# Swaps on a minibinder against an Actinomycetes HTH HARE-type domain-containing protein

Target sequence: MRIKDPEYPAAVEAAVGILRERARQGRTITYGELSAELAAQGFDSVPPYRGIMTYLLKDVCLHRNEDGRAPMLSAIVVNKASREPSEQFSSLARSLPFSRPADWSWRDEQQRVFAQHREG

Starting binder, 86 residues: MSEEERERRRARRELRALRRLQRRLFRKLEREPSEESIAEIKRELDRGQYAAEAPAVLRALLRAFVRYGPAEKRIREALERLARGA

Computed backbone of the complex, before any changes:
């Protein structure tokens, strides 16, 4: 899958839905699980590491969040072994429009995601 | 496995197949952006198992071209015509 492919906007929407449901449950999701759930919804060209997944998760974090102020939804997507977000997430958080400061914590960002979705 | 689960699995398989077809047709058109290629795409859609979905597929191709600029104006106009009249 490429960003310019016809299904890409729908893949962003699907990923938002998958992550919001996990956030409602207070649960993280691995990159592999996210890739598998996207494939089950017909997006079978989103591998778990490198490539389009990075761009997809950026667009997920920008979904209805153009100013970057809301909690970054991909904070709950974690590596299987470490249970931590990837370095790509940390790089994203420092970039515009998210601009998280040097003392920013991905742990706090995760909790903000959970808190935002637990209330409804 | 329940009947509802079987139906959901079938629906998901059909959606995957339709999206793969749509992506293939877009990439074919991207490689050869011509009215002839659009006519071939329309004929393929009309002859296949997804003939009822042909207008939706053509609109998805149109939306993808609109996202990536006016360099393909003739293609956009051809897709618009076929999506309306298909």
């Amino acid at each position: 899958m490429r960003i310019k492919d016809p299904e890409y906007p729908a893949a962003v929407e699907a990923a938002v839905g998958i992550l919001r449901e996990r956030a409602r449950q207070g649960r993280t999701i691995t990159y592999g699980e996210l890739s598998a759930e996207l494939a089950a919804q017909g997006f079978d060209s989103v591998p778990p590491y490198r490539g389009i997944m990075t761009y997809l998760l950026k667009d997920v974090c920008l979904h209805r969040n153009e100013d970057g102020r809301a909690p970054m939804l991909s904070a709950i997507v974690v590596n299987k072994a470490s249970r931590e977000p990837s370095e790509q997430f940390s790089s994203l958080a420092r970039s515009l429009p998210f601009s998280r400061p040097a003392d920013w914590s991905w742990r706090d960002e995760q909790q903000r995601v959970f808190a935002q979705h637990r209330e409804g | 496995m329940s009947e509802e689960e079987r139906e959901r699995r079938r629906a998901r398989r059909e959606l995957r197949a339709l999206r793969r077809l749509q992506r293939r047709l877009f990439r074919k058109l991207e490689r050869e952006p011509s009215e002839e290629s659009i006519a071939e795409i329309k004929r393929e859609l009309d002859r296949g198992q997804y003939a009822a979905e042909a207008p939706a597929v053509l609109r998805a191709l149109l939306r993808a071209f609109v996202r990536y600029g006016p360099a393909e104006k003739r293609i956009r106009e051809a897709l618009e015509r076929l999506a309306r009249g298909a």

The site spanned two stretches of the target, R2 to P9 and A40 to S45. The binder's helix 1 ran across both, while its helix 3 met the first. All structures and effects were computed, with outcomes drawn from comparisons of predicted interfaces rather than from measurement.

Each swap was made in the binder, and each trial was judged against its parent, the best design at that point.

## Helix 1 and the end of helix 3

Trial 1 was L15F/R19M. Relative to the parent, predicted affinity was lowered. Binder L15 had only grazed target Q41, while R19 had hydrogen-bonded to that residue's backbone and lain against target F43. Methionine cannot donate such a side-chain bond, which may have mattered, but the variant had no reliable pose.

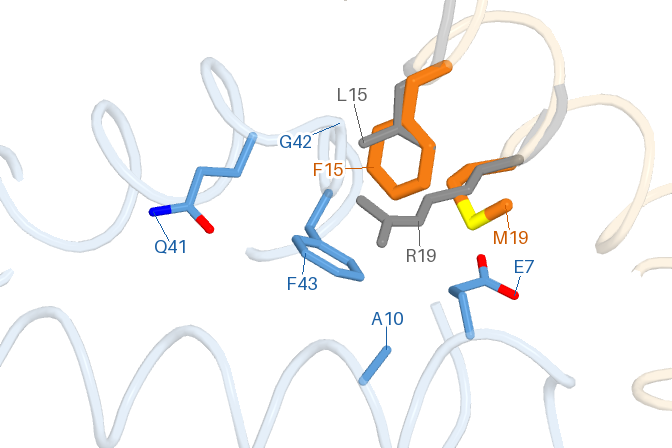
L15F/R19M laid onto the parent's pose near target Q41 and F43, with old side chains gray, new ones orange and target residues blue. Throughout, dashed lines are the polar contacts of just the one model drawn; the text goes by what most predictions agree on, which may be fewer bonds.

Introducing L15N/A60D/Y68F greatly decreased predicted affinity. Binder L15 and A60 had been marginal contacts, whereas Y68 had rested on target I3 and K4 and hydrogen-bonded to the K4 backbone. The variant could not be placed confidently, leaving the cause open.

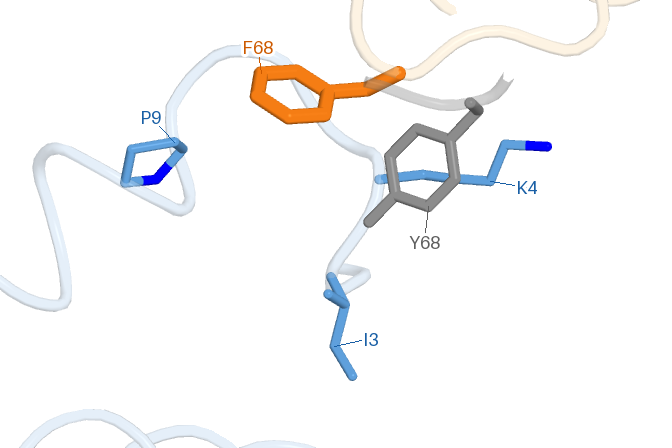
Y68F laid onto the parent's pose beside target I3, K4 and P9.

What R19G/F26T/E30Q did was sharply reduce predicted binding, with no dependable pose. It removed the arginine at target Q41, the ring against target K4 and P6, and the charge paired with target R2 and K4. Glycine also tends to destabilize helices.

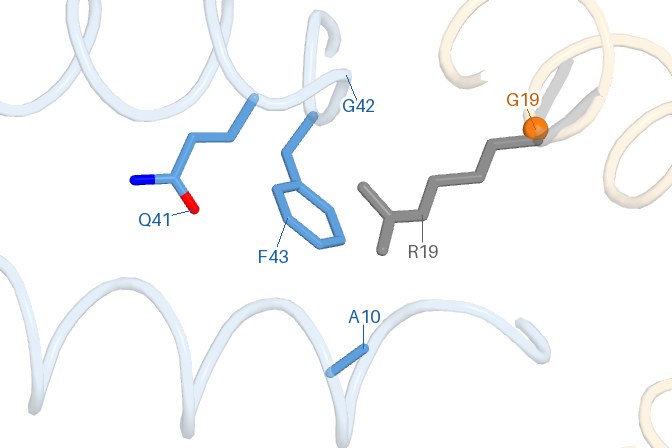
R19G laid onto the parent's pose near target Q41, G42 and F43.

Incorporating L15N/G69Y boosted predicted affinity. Binder N15 brushed target Q41 as leucine had, and Y69, in a loop, just reached target K4, where glycine had made no steady contact. Binder R23 lost its hydrogen bond to target S45. These contacts did not explain the gain, but both swaps went into the new parent.

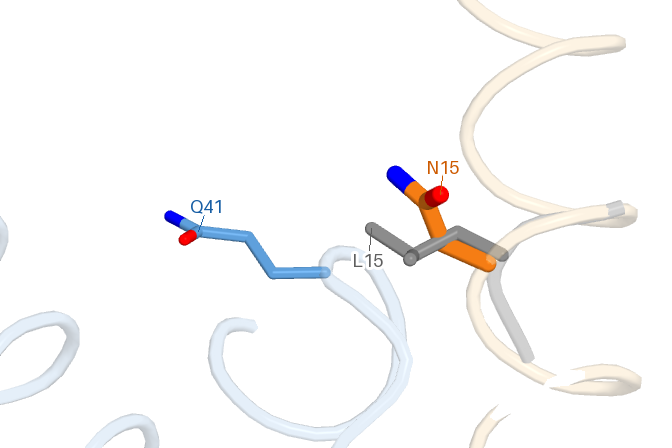
L15N beside target Q41.

## Helix 3 and outlying positions

Against the target, the A64V/Y68F variant was predicted to perform worse than the parent. Valine extended alanine's contact with target P6 to K4. Binder F68 stayed on target I3 and K4 but lacked the hydrogen bond that Y68 made in this parent, to the I3 backbone. Binder R23 also lost its salt bridge to target D44. The polar losses may have outweighed the added packing.

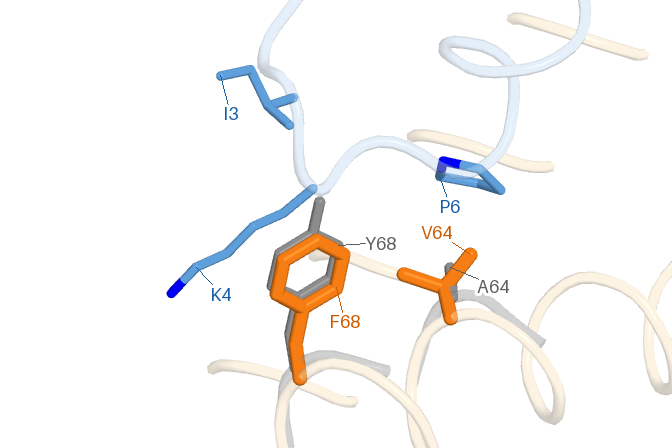
A64V/Y68F beside target I3, K4 and P6.

Next came R9E/A60D, which lowered predicted affinity. Binder position 9 had no steady target contact before or after, and D60 gave up alanine's light touch on target P6. The salt bridge from binder R23 to target D44 disappeared again, suggesting an indirect effect.

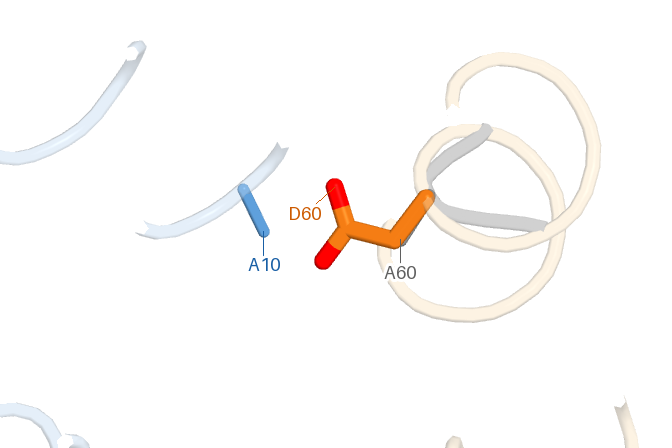
A60D near target A10, with the parent laid onto the variant's pose.

Introducing A64V/Y68F/A86Q greatly decreased predicted affinity and left no trustworthy pose. It differed from trial 5 only at the binder's C-terminal residue, which had made no steady target contact, so the contacts could not account for the steeper drop.

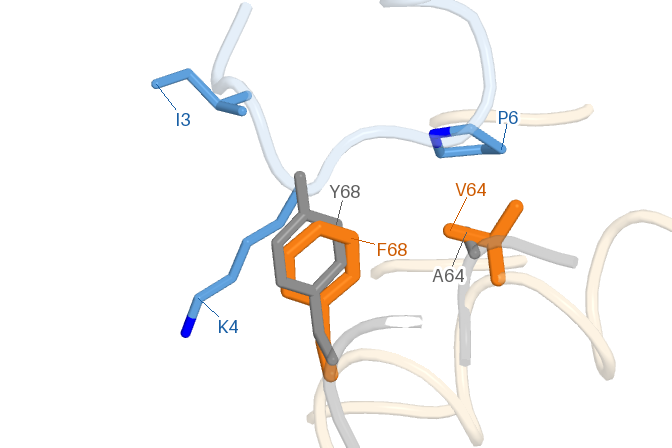
A64V/Y68F beside target I3, K4 and P6.

The effect of A64V/A86Q was to reduce predicted binding. Binder V64 lay on target P6 as alanine had, and Q86 stayed out of the interface. Binder Y68, though unchanged, lost both its packing and its hydrogen bond at target I3. In this setting, the bulkier valine may have nudged its neighbor away.

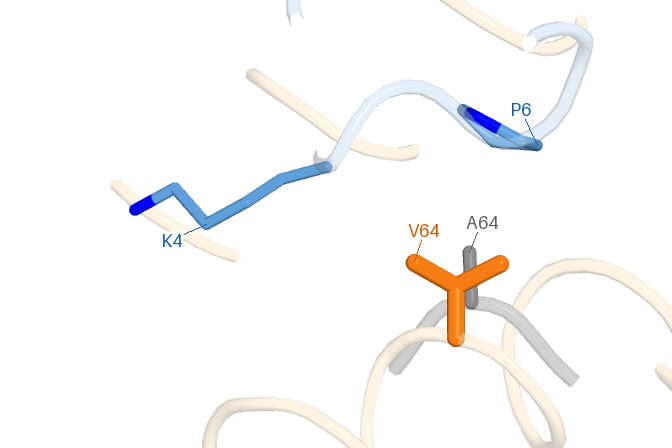
A64V beside target K4 and P6.

## Both helices, from target I3 to D44

Incorporating R16M/R27D/A60V cut predicted affinity heavily, and no convincing pose emerged. Binder R16 had lain on target G42, and A60 had skimmed target P6. Binder R27 had sat near the like-charged target R2 but formed a salt bridge with target D5. Aspartate could have relieved one repulsion only to create another.

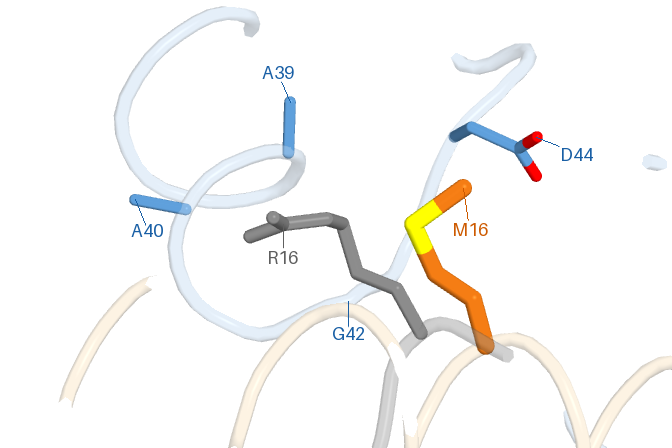
R16M near target A40, G42 and D44.

The A60D/A64V/Y68F variant was predicted to perform better than the parent, and it replaced it. The pose shifted. Binder D60 left alanine's faint contact with target P6 to rest on P9, V64 spread from P6 across target K4, D5, P6 and P9, and F68 held target I3 and K4 without tyrosine's hydrogen bond.

On helix 1, N15 and Q22 gained hydrogen bonds to the backbones of target Q41 and P6, respectively. Binder R19 lost its bond to target Q41, R20 its salt bridge to target D44, and R23 its packing on target D5.

Only A60D separated this design from trial 5, so aspartate made the difference in that background. It had not helped in trials 2 or 6, which suggested that it depended on the accompanying residues and the shifted pose.

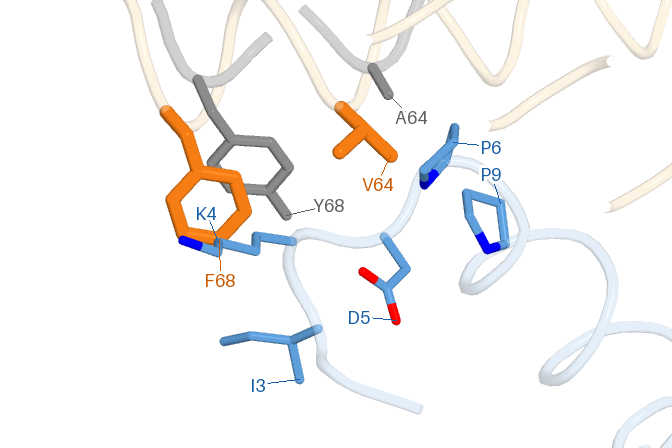
A64V/Y68F beside target I3, K4, D5, P6 and P9.

With N15Y/V64K/R67I, predicted affinity fell far below the parent's, and the placement was uncertain. Tyrosine replaced the small amide bonded to the target Q41 backbone, and lysine put a long, charged chain into valine's seat beside target K4 and P6. Either could have spoiled the fit. Binder R67 had by then only grazed target I3.

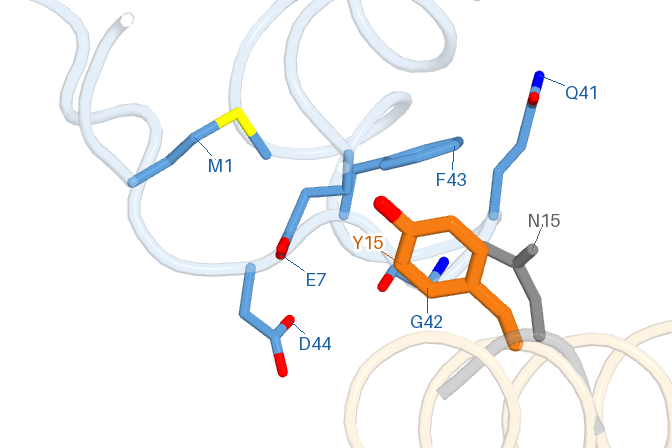
N15Y laid onto the parent's pose near target Q41, G42 and F43.

## Around target P6, E7 and P9

Introducing R19K/D60E greatly decreased predicted affinity, with no credible pose. Binder R19 had lain against target E7 and F43, and D60 against target P9. Both charges were preserved, so shape probably mattered: lysine lacks arginine's flat guanidinium group, and glutamate is longer than aspartate.

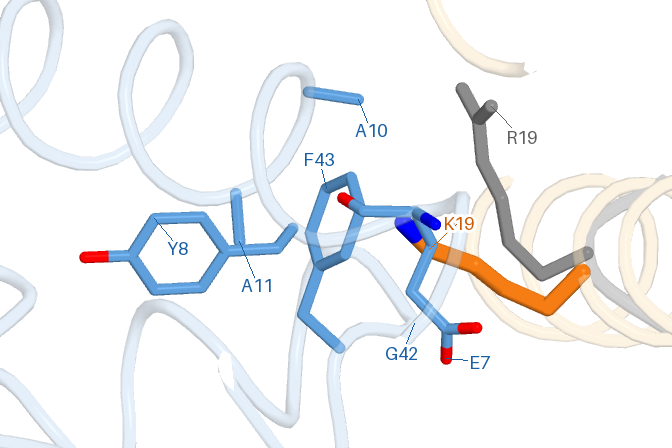
R19K laid onto the parent's pose near target E7 and F43.

What Q22H/D60Q did was strongly reduce predicted binding. Binder Q22 had both leaned on target P6 and hydrogen-bonded to its backbone, a geometry that a histidine ring might not match. Glutamine at 60 lengthened and neutralized the side chain at target P9. Without a reliable pose, neither could be singled out.

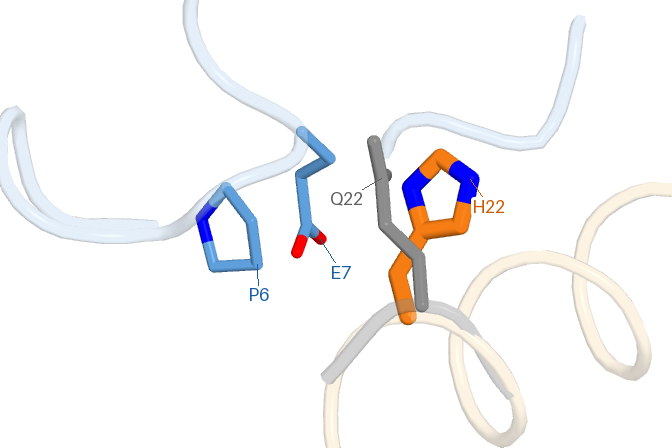
Q22H laid onto the parent's pose beside target P6 and E7.

Incorporating Q22E/R23K/F26W brought a large fall in predicted affinity and no settled pose. All three parent residues had touched target P6, and R23 had also formed a salt bridge with target E7. Glutamate lacks glutamine's hydrogen-bond donor, lysine alters salt-bridge geometry, and tryptophan needs more room, so each was a plausible cause.

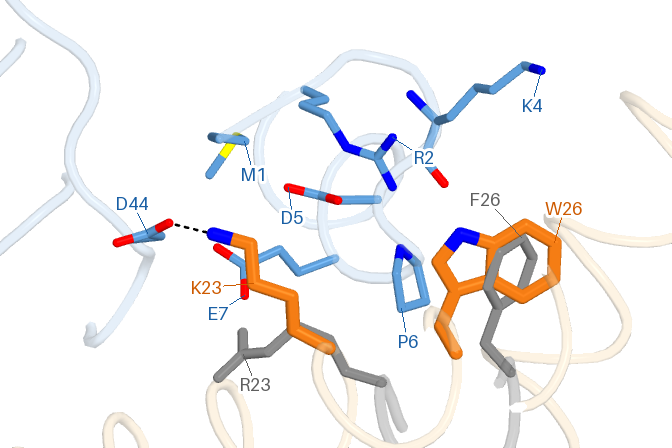
R23K/F26W near target D5, P6, E7 and D44.

The Q22M/A54G/D60A variant was predicted to perform far worse than the parent. Binder M22 still lay on target P6 but without the hydrogen bond, A60 lost hold of target P9, and position 54 remained outside the interface.

The pose moved, and binder R19, R20 and R23 recovered the contacts lost in trial 10. In exchange, binder R12 left target A40, N15 lost its bond to target Q41, and V64 left target K4. This partial reversal fitted the idea that D60 supported the newer pose, although the other swaps could have contributed.

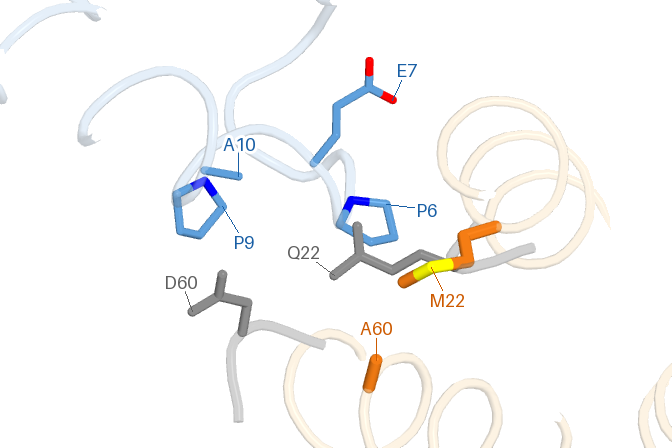
Q22M/D60A beside target P6, E7, P9 and A10.

## The target's A40 to D44 stretch and helix 3

For R12Q/F26M/L61V, predicted affinity was much lower than the parent's, with no well-defined pose. Binder R12 had rested on target A40, F26 had covered target P6, and L61 had just touched that proline. Shortening two side chains and removing a ring may have thinned the packing on both stretches.

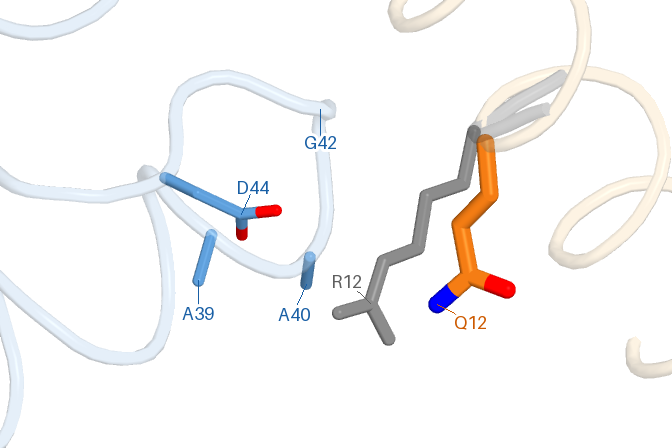
R12Q laid onto the parent's pose near target A39, A40 and G42.

Introducing R16Q/R67I/F68L greatly decreased predicted affinity, and the binder could not be placed with confidence. Binder R16 had lain on target G42 and formed a salt bridge with target D44, which neutral glutamine cannot do. Leucine replaced the ring on target I3 and K4, and isoleucine the arginine that grazed I3. Their separate effects were unresolved.

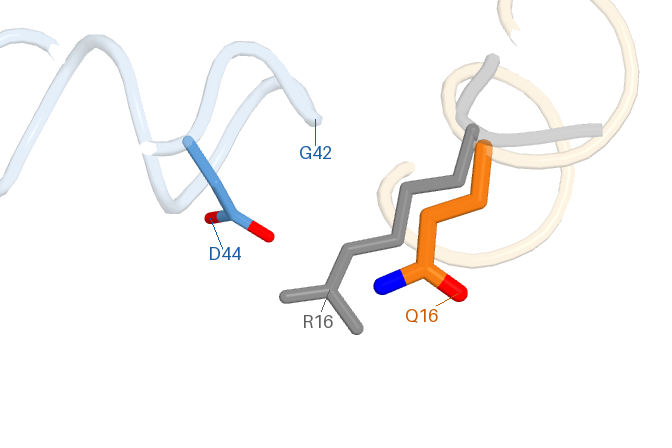
R16Q laid onto the parent's pose beside target G42 and D44.

## What the predictions favored

The best design came from trial 10 and carried L15N/A60D/A64V/Y68F/G69Y. It was predicted to bind far better than the start, with a confidently modelled interface.

Its sequence: MSEEERERRRARRENRALRRLQRRLFRKLEREPSEESIAEIKRELDRGQYAAEAPAVLRDLLRVFVRFYPAEKRIREALERLARGA

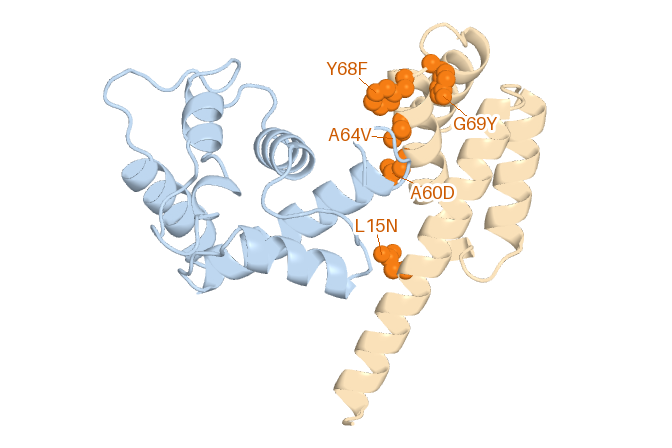
The whole final complex, with the target pale blue, the binder pale orange and side chains that differ from the start as orange spheres.

The predictions favored close packing around target I3 to P9. Binder F26 covered target P6, compact V64 sat against K4, D5, P6 and P9, and aromatic F68 lay on I3 and K4. A short aspartate at binder 60 met target P9, and helped only in the design that also had V64 and F68.

Helix 1 supplied the polar contacts. Amides at binder 15 and 22 bonded to the backbones of target Q41 and P6. Arginines at 16 and 23 paired with target D44 and E7, while those at 12 and 19 lay against target A40 and against E7 and F43, respectively.

The predictions argued against replacing those arginines, even with lysine, losing the hydrogen-bond donor at 22 or the rings at 26 and 68, lengthening residue 60, or putting lysine at 64. Since every trial combined swaps, these cautions applied more firmly to the combinations than to any single position.